# Fitting a helical minibinder to a coronavirus NendoU domain

This site asks a binder to cover a nonpolar patch of leucine, isoleucine and aromatic side chains while accommodating the acidic residues beside it. Burying hydrocarbon is generally favorable, but stripping water from a carboxylate is costly unless a polar partner replaces it.

The target is the NendoU domain of murine coronavirus replicase polyprotein 1ab: APRSEMEKDFMDLDEDVFIAKYSLQDYAFEHVVYGSFNQKIIGGLHLLIGLARRQQKSNLVIQEFVPYDSSIHSYFITDENSGSSKSVCTVIDLLLDDFVDIVKSLNLNCVSKVVNVNVDFKDFQFMLWCNEEKVMTFYP

The starting minibinder has 77 residues: MSKSVKQELIKKYILAQLIYQQFRKGRISREEMERRLRKVVERMKDEEAKELFREYLEENGLEILLETFNKFLKENQ

Computed backbone of the complex, before any changes:
């Protein structure tokens, strides 16, 4: 399927439907891309498209941002439902399609270890946290 | 500028960045980028908000988006 179709699906479909459609159950998409909003905890949201989806579909308020450089911004966000706030780092240059390709291409044999992932832009290396051969988080 | 206006501005900036991301990676044409950007900014009326949006684009080196935004401002005068 065309890669533009994945972006549209991500914005339109419910989270569980999207994950099943693209076979992403073993990757930490809930945290990294959709974000975690349980019991006053905000986490993840490291891709720009995930942030945009949350602004469209929920009471997420971005109170300020700091454009750190051309590739990474820091956003101070508040979840109005819970009242929790946190700064998140978001990778500006990483498309959803490319992120999916990267994580599926990784041959990880992880048992709760840190794995540096070198993604295809400049000299940034991402920290990848794994637990029991599953990507737990991914951030710049 | 009111808090709600600034929040809407940041929302529009994020959408503009997504559009530019697609263009920069070769997923959409310049014409399609311009069409989508127009939809994001077409109801922006607050002059302070327009100036801050331009500043965001300039400070981040988004010259193609800045050029496009300036074109839209001229069309709406």
């Amino acid at each position: 399927a065309p890669r533009s179709e994945m972006e549209k699906d991500f914005m339109d479909l419910d989270e569980d439907v999207f994950i099943a459609k693209y076979s992403l159950q073993d990757y930490a998409f809930e945290h990294v891309v959709y974000g975690s909003f349980n019991q006053k905890i905000i986490g993840g949201l490291h891709l720009l498209i995930g942030l945009a989806r949350r602004q469209q579909k929920s009471n997420l308020v971005i109170q300020e941002f700091v454009p750190y450089d051309s590739s990474i911004h820091s956003y101070f966000i508040t979840d109005e439902n819970s009242g929790s706030s946190k700064s998140v780092c978001t990778v500006i240059d990483l498309l959803l399609d490319d992120f999916v390709d990267i994580v599926k291409s990784l041959n990880l044999n992880c048992v709760s270890k840190v794995v540096n992932v070198n993604v295809d832009f400049k000299d940034f290396q991402f920290m990848l946290w794994c637990n029991e051969e599953k990507v737990m988080t991914f951030y710049p | 500028m009111s808090k709600s206006v600034k929040q809407e501005l940041i929302k529009k900036y994020i959408l503009a960045q997504l559009i530019y991301q697609q263009f920069r990676k070769g997923r959409i044409s310049r014409e399609e980028m311009e069409r989508r950007l127009r939809k994001v900014v077409e109801r922006m009326k607050d002059e302070e908000a327009k100036e801050l949006f331009r500043e965001y684009l300039e400070e981040n080196g988004l010259e193609i988006l800045l050029e496009t935004f300036n074109k839209f401002l001229k069309e709406n005068q």

All structures and outcomes here are computed rather than measured, so real binding may differ.

Target residues are always labelled as such, and the rest are the binder's. Initially, I10, Y13, I14 and L18 on helix 1 cover the nonpolar patch, which includes target L48, I62 and F65. Farther along, K25 and the loop residue R27 rest against target L95.

## 1. L18W and Q22H

Predicted binding for this helix 1 pair is level with the starting design. W18 keeps leucine's contacts with target L48 and I49 and adds target R3 and A52, while H22 preserves the hydrogen bond to target E7. However, I14 loses target L51 and A52, so the larger ring may simply redistribute packing. Neither swap is kept.

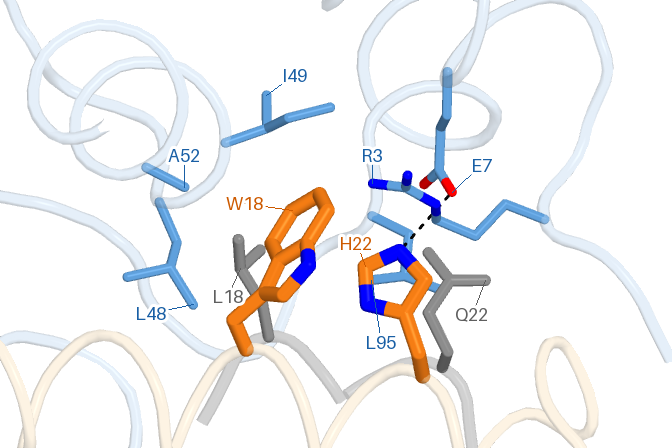
L18W and Q22H near target E7, L48 and I49, with old side chains gray, new ones orange and target residues blue. Here and below, any dashes link polar atoms that lie close in one sampled model; the text counts only contacts that most of the models share.

## 2. N60E

There is reason to expect that N60E makes binding neither stronger nor weaker. N60 on helix 3 lies against target P67, but the variant has no reliable pose to show what the added charge does. The starting design remains the current lead.

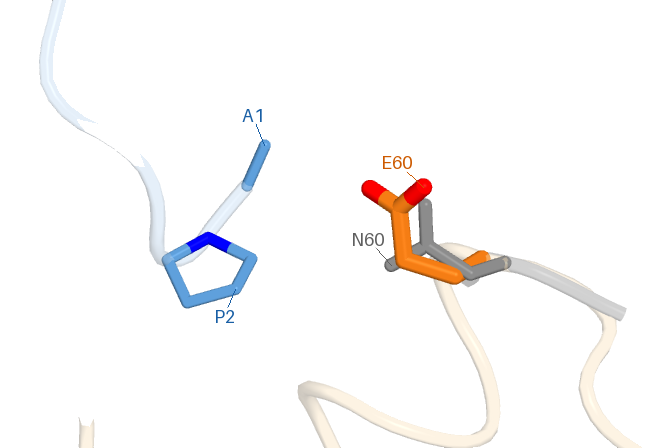
N60E with target A1 and P2, the old binder overlaid on the new pose.

## 3. I14L, Q17L and Y56F

These swaps seem to leave predicted affinity intact. Where Q17 only grazes the surface, L17 settles against target L48, F65 and H73. Meanwhile, position 14 loses target L51, I62 and Y75, and position 56 loses target F65. Gains and losses plausibly cancel, and the current lead stays.

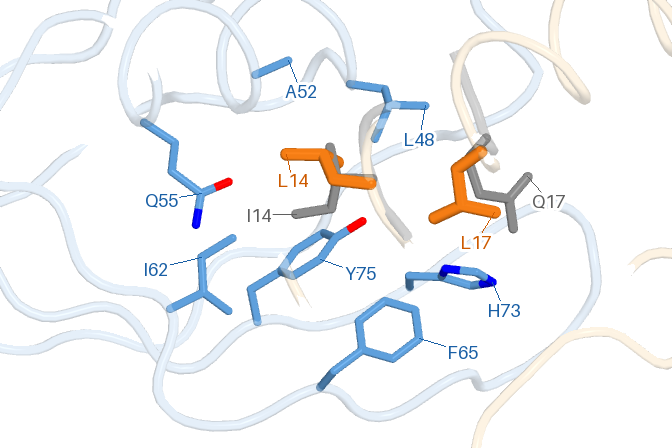
I14L and Q17L among target L48, A52, F65 and H73.

## 4. K6R

With K6R, the binder is expected to bind much as before. K6 on helix 1 only brushes target Q63, and arginine retains its charge, though the new pose is uncertain. The swap is not kept.

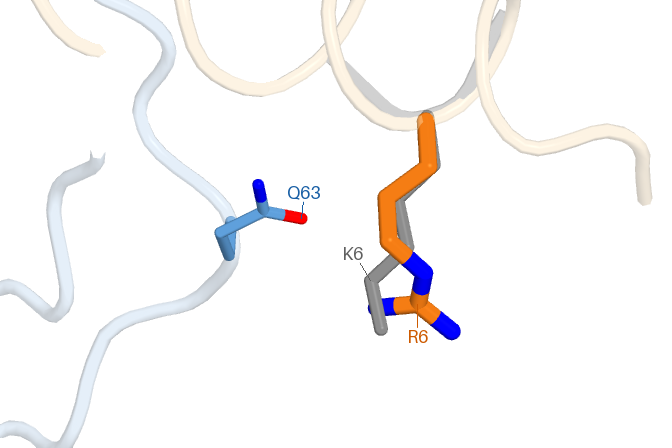
K6R beside target Q63.

## 5. K11H and Y56L

For this pair, computed binding shows a loss against the current lead. K11 ordinarily meets target Q55, and Y56 meets target F65. Shorter reach or the loss of an aromatic pairing could matter, but no dependable pose separates the two. Both swaps are dropped.

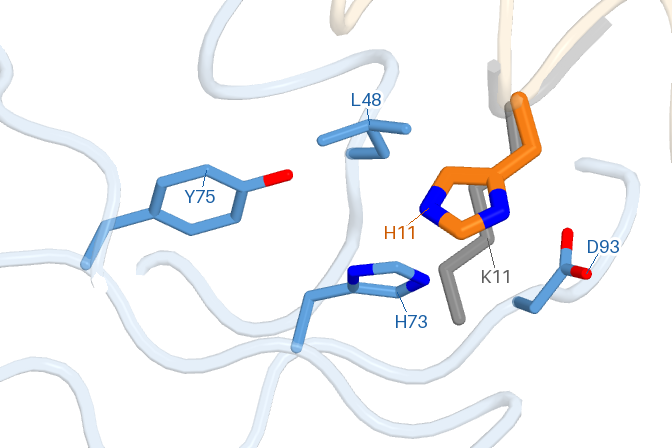
K11H in an overlay, with target L48, H73, Y75 and D93.

## 6. Q17V and L18I

Q17V with L18I can be expected to weaken binding. Q17 has little contact to lose, whereas L18 covers target L48 and I49. Adjacent beta-branched residues may suit the helix poorly, though their placement is unresolved. Neither is retained.

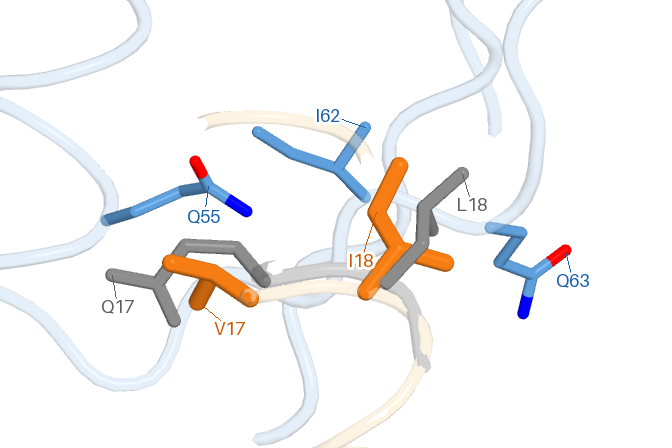
Q17V and L18I in an overlay, with target Q55, I62 and Q63.

## 7. I10W

I10W seems to diminish modelled affinity and is set aside. Isoleucine fits against target I62 and F65. An indole may be too bulky there, although no trustworthy pose confirms a clash.

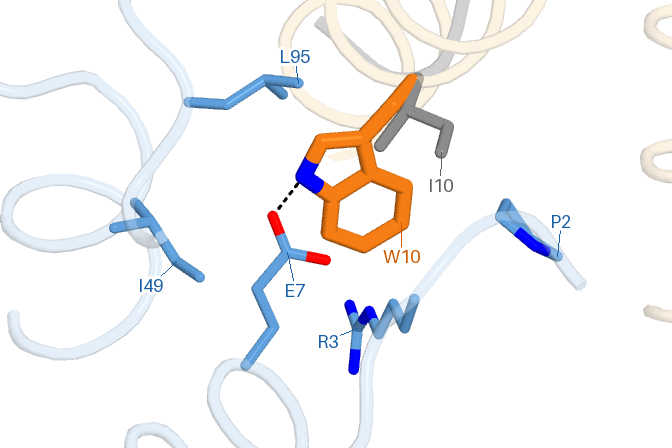
I10W in an overlay, with target R3, E7, I49 and L95.

## 8. I14V and L18K

Carrying these swaps, the binder is predicted to bind less readily. I14 spans target L48, L51, A52, I62 and Y75, with L18 alongside. The variant's geometry is uncertain, but valine could leave a gap, and lysine would bring charge onto a greasy surface. The current lead stands.

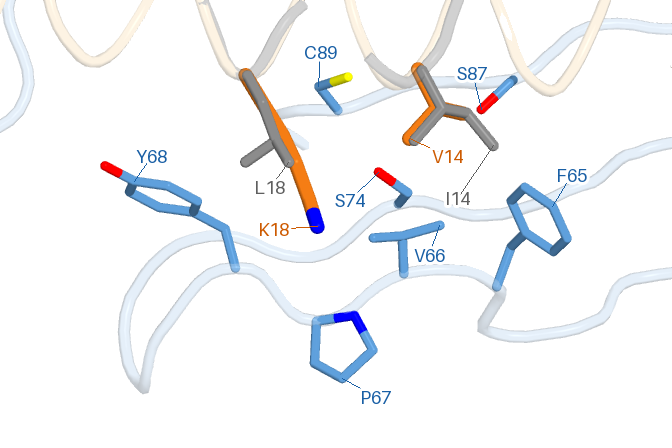
I14V and L18K in an overlay, with target F65, P67 and Y68.

## 9. I10F and I14Q

The binding prediction for this pair falls below the current lead, so neither swap stays. Both isoleucines touch target I62, and their replacements cannot be placed reliably. Extra bulk at 10 or a buried amide at 14 could be responsible.

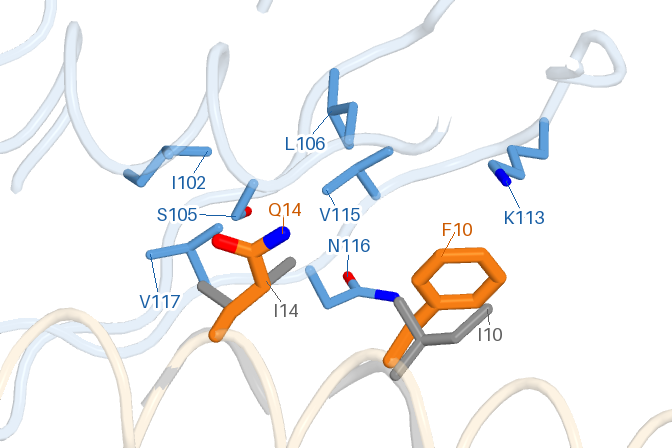
I10F and I14Q in an overlay, with target I102, L106 and V115.

## 10. I14W

There is reason to expect weaker binding from I14W, which is discarded. No clear pose emerges, but the space isoleucine fills between target L48 and Y75 probably cannot take so large a ring.

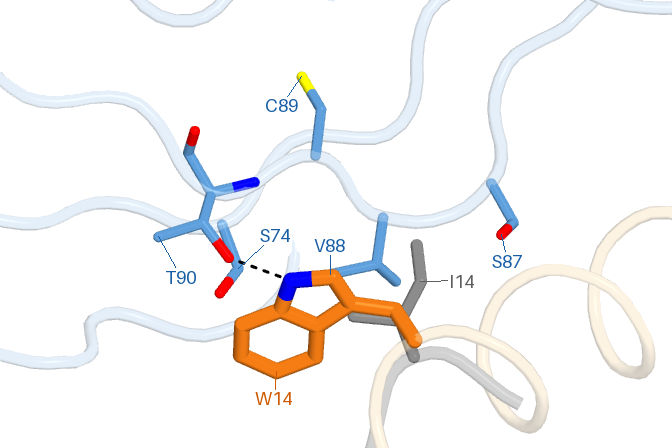
I14W in an overlay, with target S74, S87 and C89.

## 11. K11M, Y13W and R27V

This trio appears to lower predicted affinity and is not kept. Valine cannot reproduce R27's salt bridges to target D97 and D98. Still, K11's contact with target Q55 and Y13's with target F65 are also at stake, and the uncertain pose leaves the cause open.

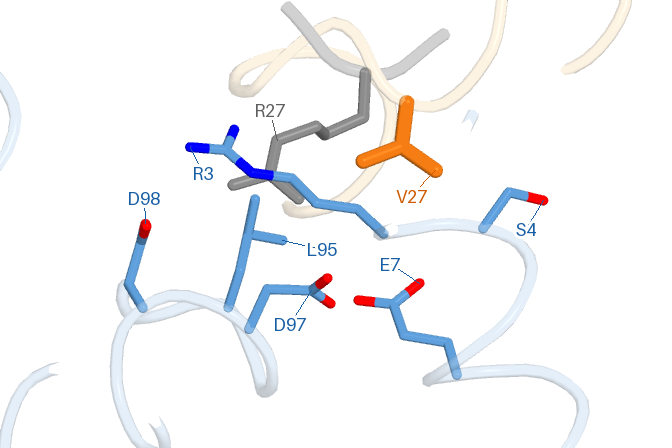
R27V near target L95, D97 and D98.

## 12. K25R

With K25R, the binder is predicted to bind more readily. K25 simply leans on target L95, whereas R25 keeps that contact and forms salt bridges with target D98 and D120. The broad guanidinium group likely helps span the two carboxylates, outweighing Q21's lost hydrogen bond to the target I92 backbone. This becomes the current lead.

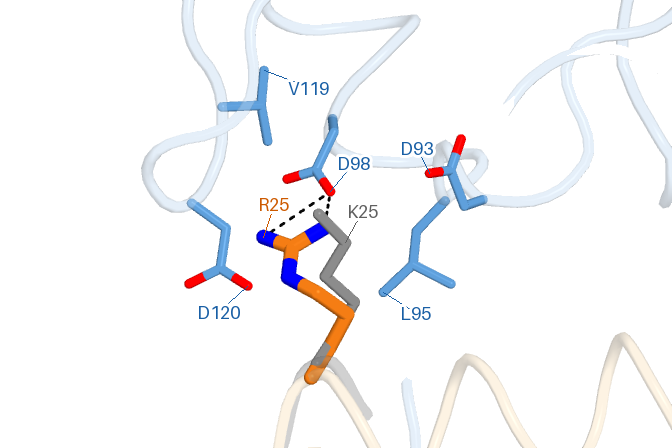
K25R among target L95, D98 and D120.

## 13. K11N and Q17E

Computed binding for this pair shows a large loss, and both swaps are dropped. In the current lead, K11 touches target Q55, and Q17 rests on target L48 and I92. Burying a carboxylate there could be costly, as could shortening residue 11, but the pose is too uncertain to tell.

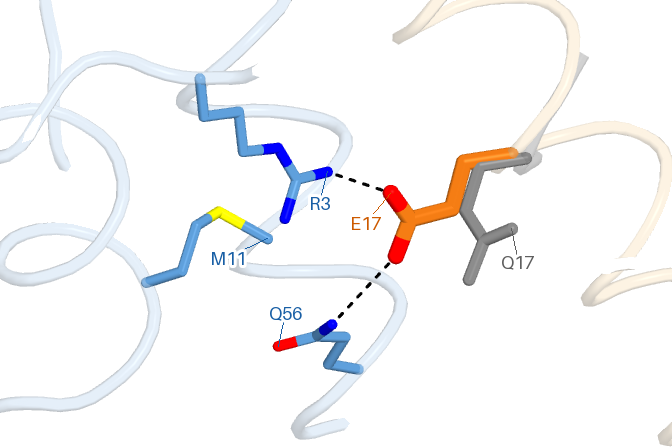
Q17E in an overlay, with target R3, M11 and Q56.

## 14. K11R and N70H

These swaps are expected to make binding slightly stronger. R11 meets target Q55 just as lysine does, and position 70 on helix 4 has no consistent target contact before or after. The contacts do not explain the gain, but both swaps join the current lead.

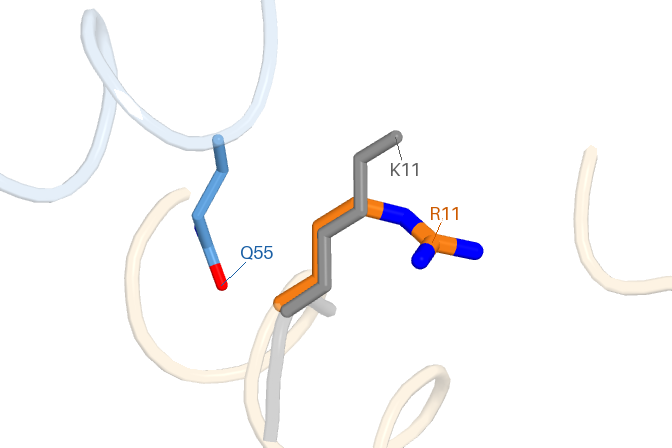
K11R beside target Q55.

## 15. I14L

I14L alone seems to diminish predicted affinity sharply. Leucine keeps target L48, L51 and Y75 but trades target A52 and Q55 for target I62. Nearby, I10 loses target E64 and F65, and Q17 loses target L48. Moving the side chain's branch may unsettle its neighbors in this particular sequence, and the swap is not adopted.

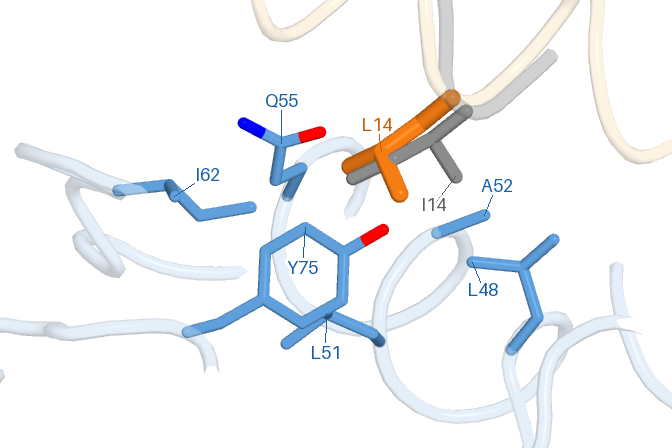
I14L among target L48, L51, A52, I62 and Y75.

## 16. Y13L, R25W and R27D

With these swaps, the binder is expected to bind far less readily. Y13 had covered target F65 and H73, while the arginines paired with target D97, D98 and D120. No reliable pose is available, but removing two positive charges and adding an acid plausibly causes repulsion, and the lost ring may contribute. The current lead is unchanged.

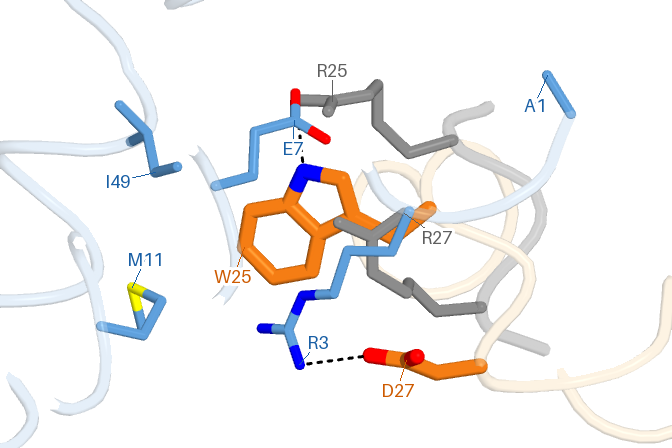
R25W and R27D in an overlay, with target R3, E7 and I49.

## 17. I14L, Q22M and R25K

Predicted binding for this combination shows a gain, making it the current lead. L14 gives up target Q55 but holds target L48, L51, A52 and Y75. M22 exchanges glutamine's hydrogen bond to target E7 for packing against target E7 and L95, while R36 on helix 2 gains a salt bridge to that glutamate. K25 keeps both of arginine's salt bridges and adds a hydrogen bond to the target D93 backbone.

Since I14L alone is strongly unfavorable in the same background, its companions probably let the helix seat differently. No single swap can take the credit.

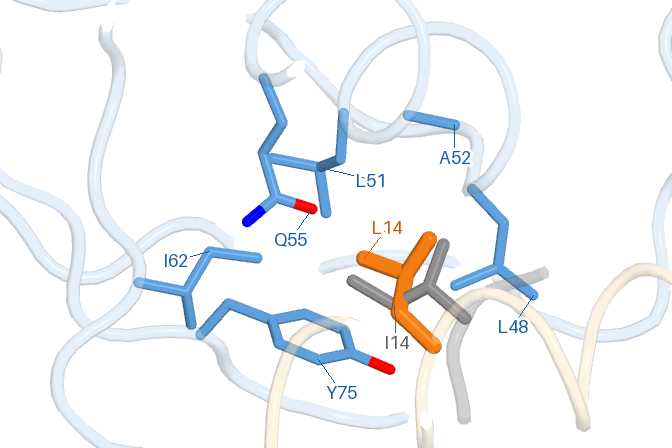
I14L with target L48, L51, A52, Q55 and Y75.

## 18. K25H

There is reason to expect much weaker binding from K25H, which is not kept. Histidine is shorter than lysine and mostly neutral, so it probably cannot maintain the salt bridges to target D98 and D120, though its placement is unresolved.

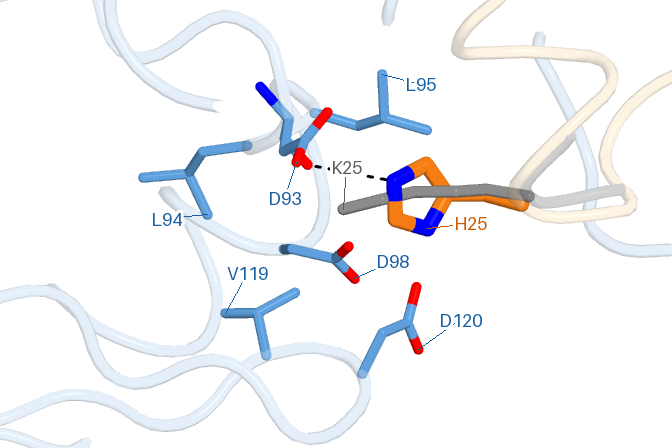
K25H near target D93, L95, D98 and D120.

## What this target wants

The best design overall comes from trial 17: MSKSVKQELIRKYLLAQLIYQMFRKGRISREEMERRLRKVVERMKDEEAKELFREYLEENGLEILLETFHKFLKENQ

It carries K11R, I14L, Q22M and N70H, with position 25 back to lysine. Its predicted binding is far better than the starting design's, with moderate confidence in the modelled interface.

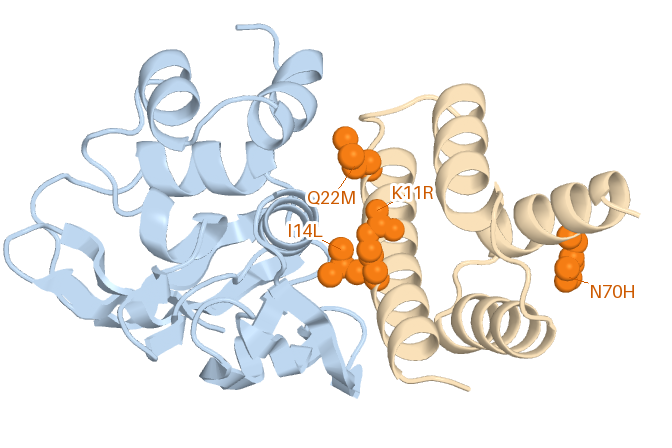
The final complex, with the target pale blue, the binder pale orange and side chains that differ from the start as orange spheres.

The predictions favor medium-sized aliphatic residues at binder positions 10, 14 and 18, covering the patch around target L48 and I62, with Y13 and Y56 against target F65. Tryptophan is disfavored at 10 and 14 but tolerated at 18 alongside Q22H. Whether isoleucine or leucine suits position 14 depends on the surrounding sequence.

At the acidic end, they favor long, positive side chains at 25 and 27, facing target D97, D98 and D120. Methionine at 22 fits in combination with L14 and K25, with R36 pairing with target E7. The predictions argue against histidine at 25 and, more tentatively because those swaps come in groups, against polar residues at 14 or 18, an acid at 17, or losing the positive charge at 27.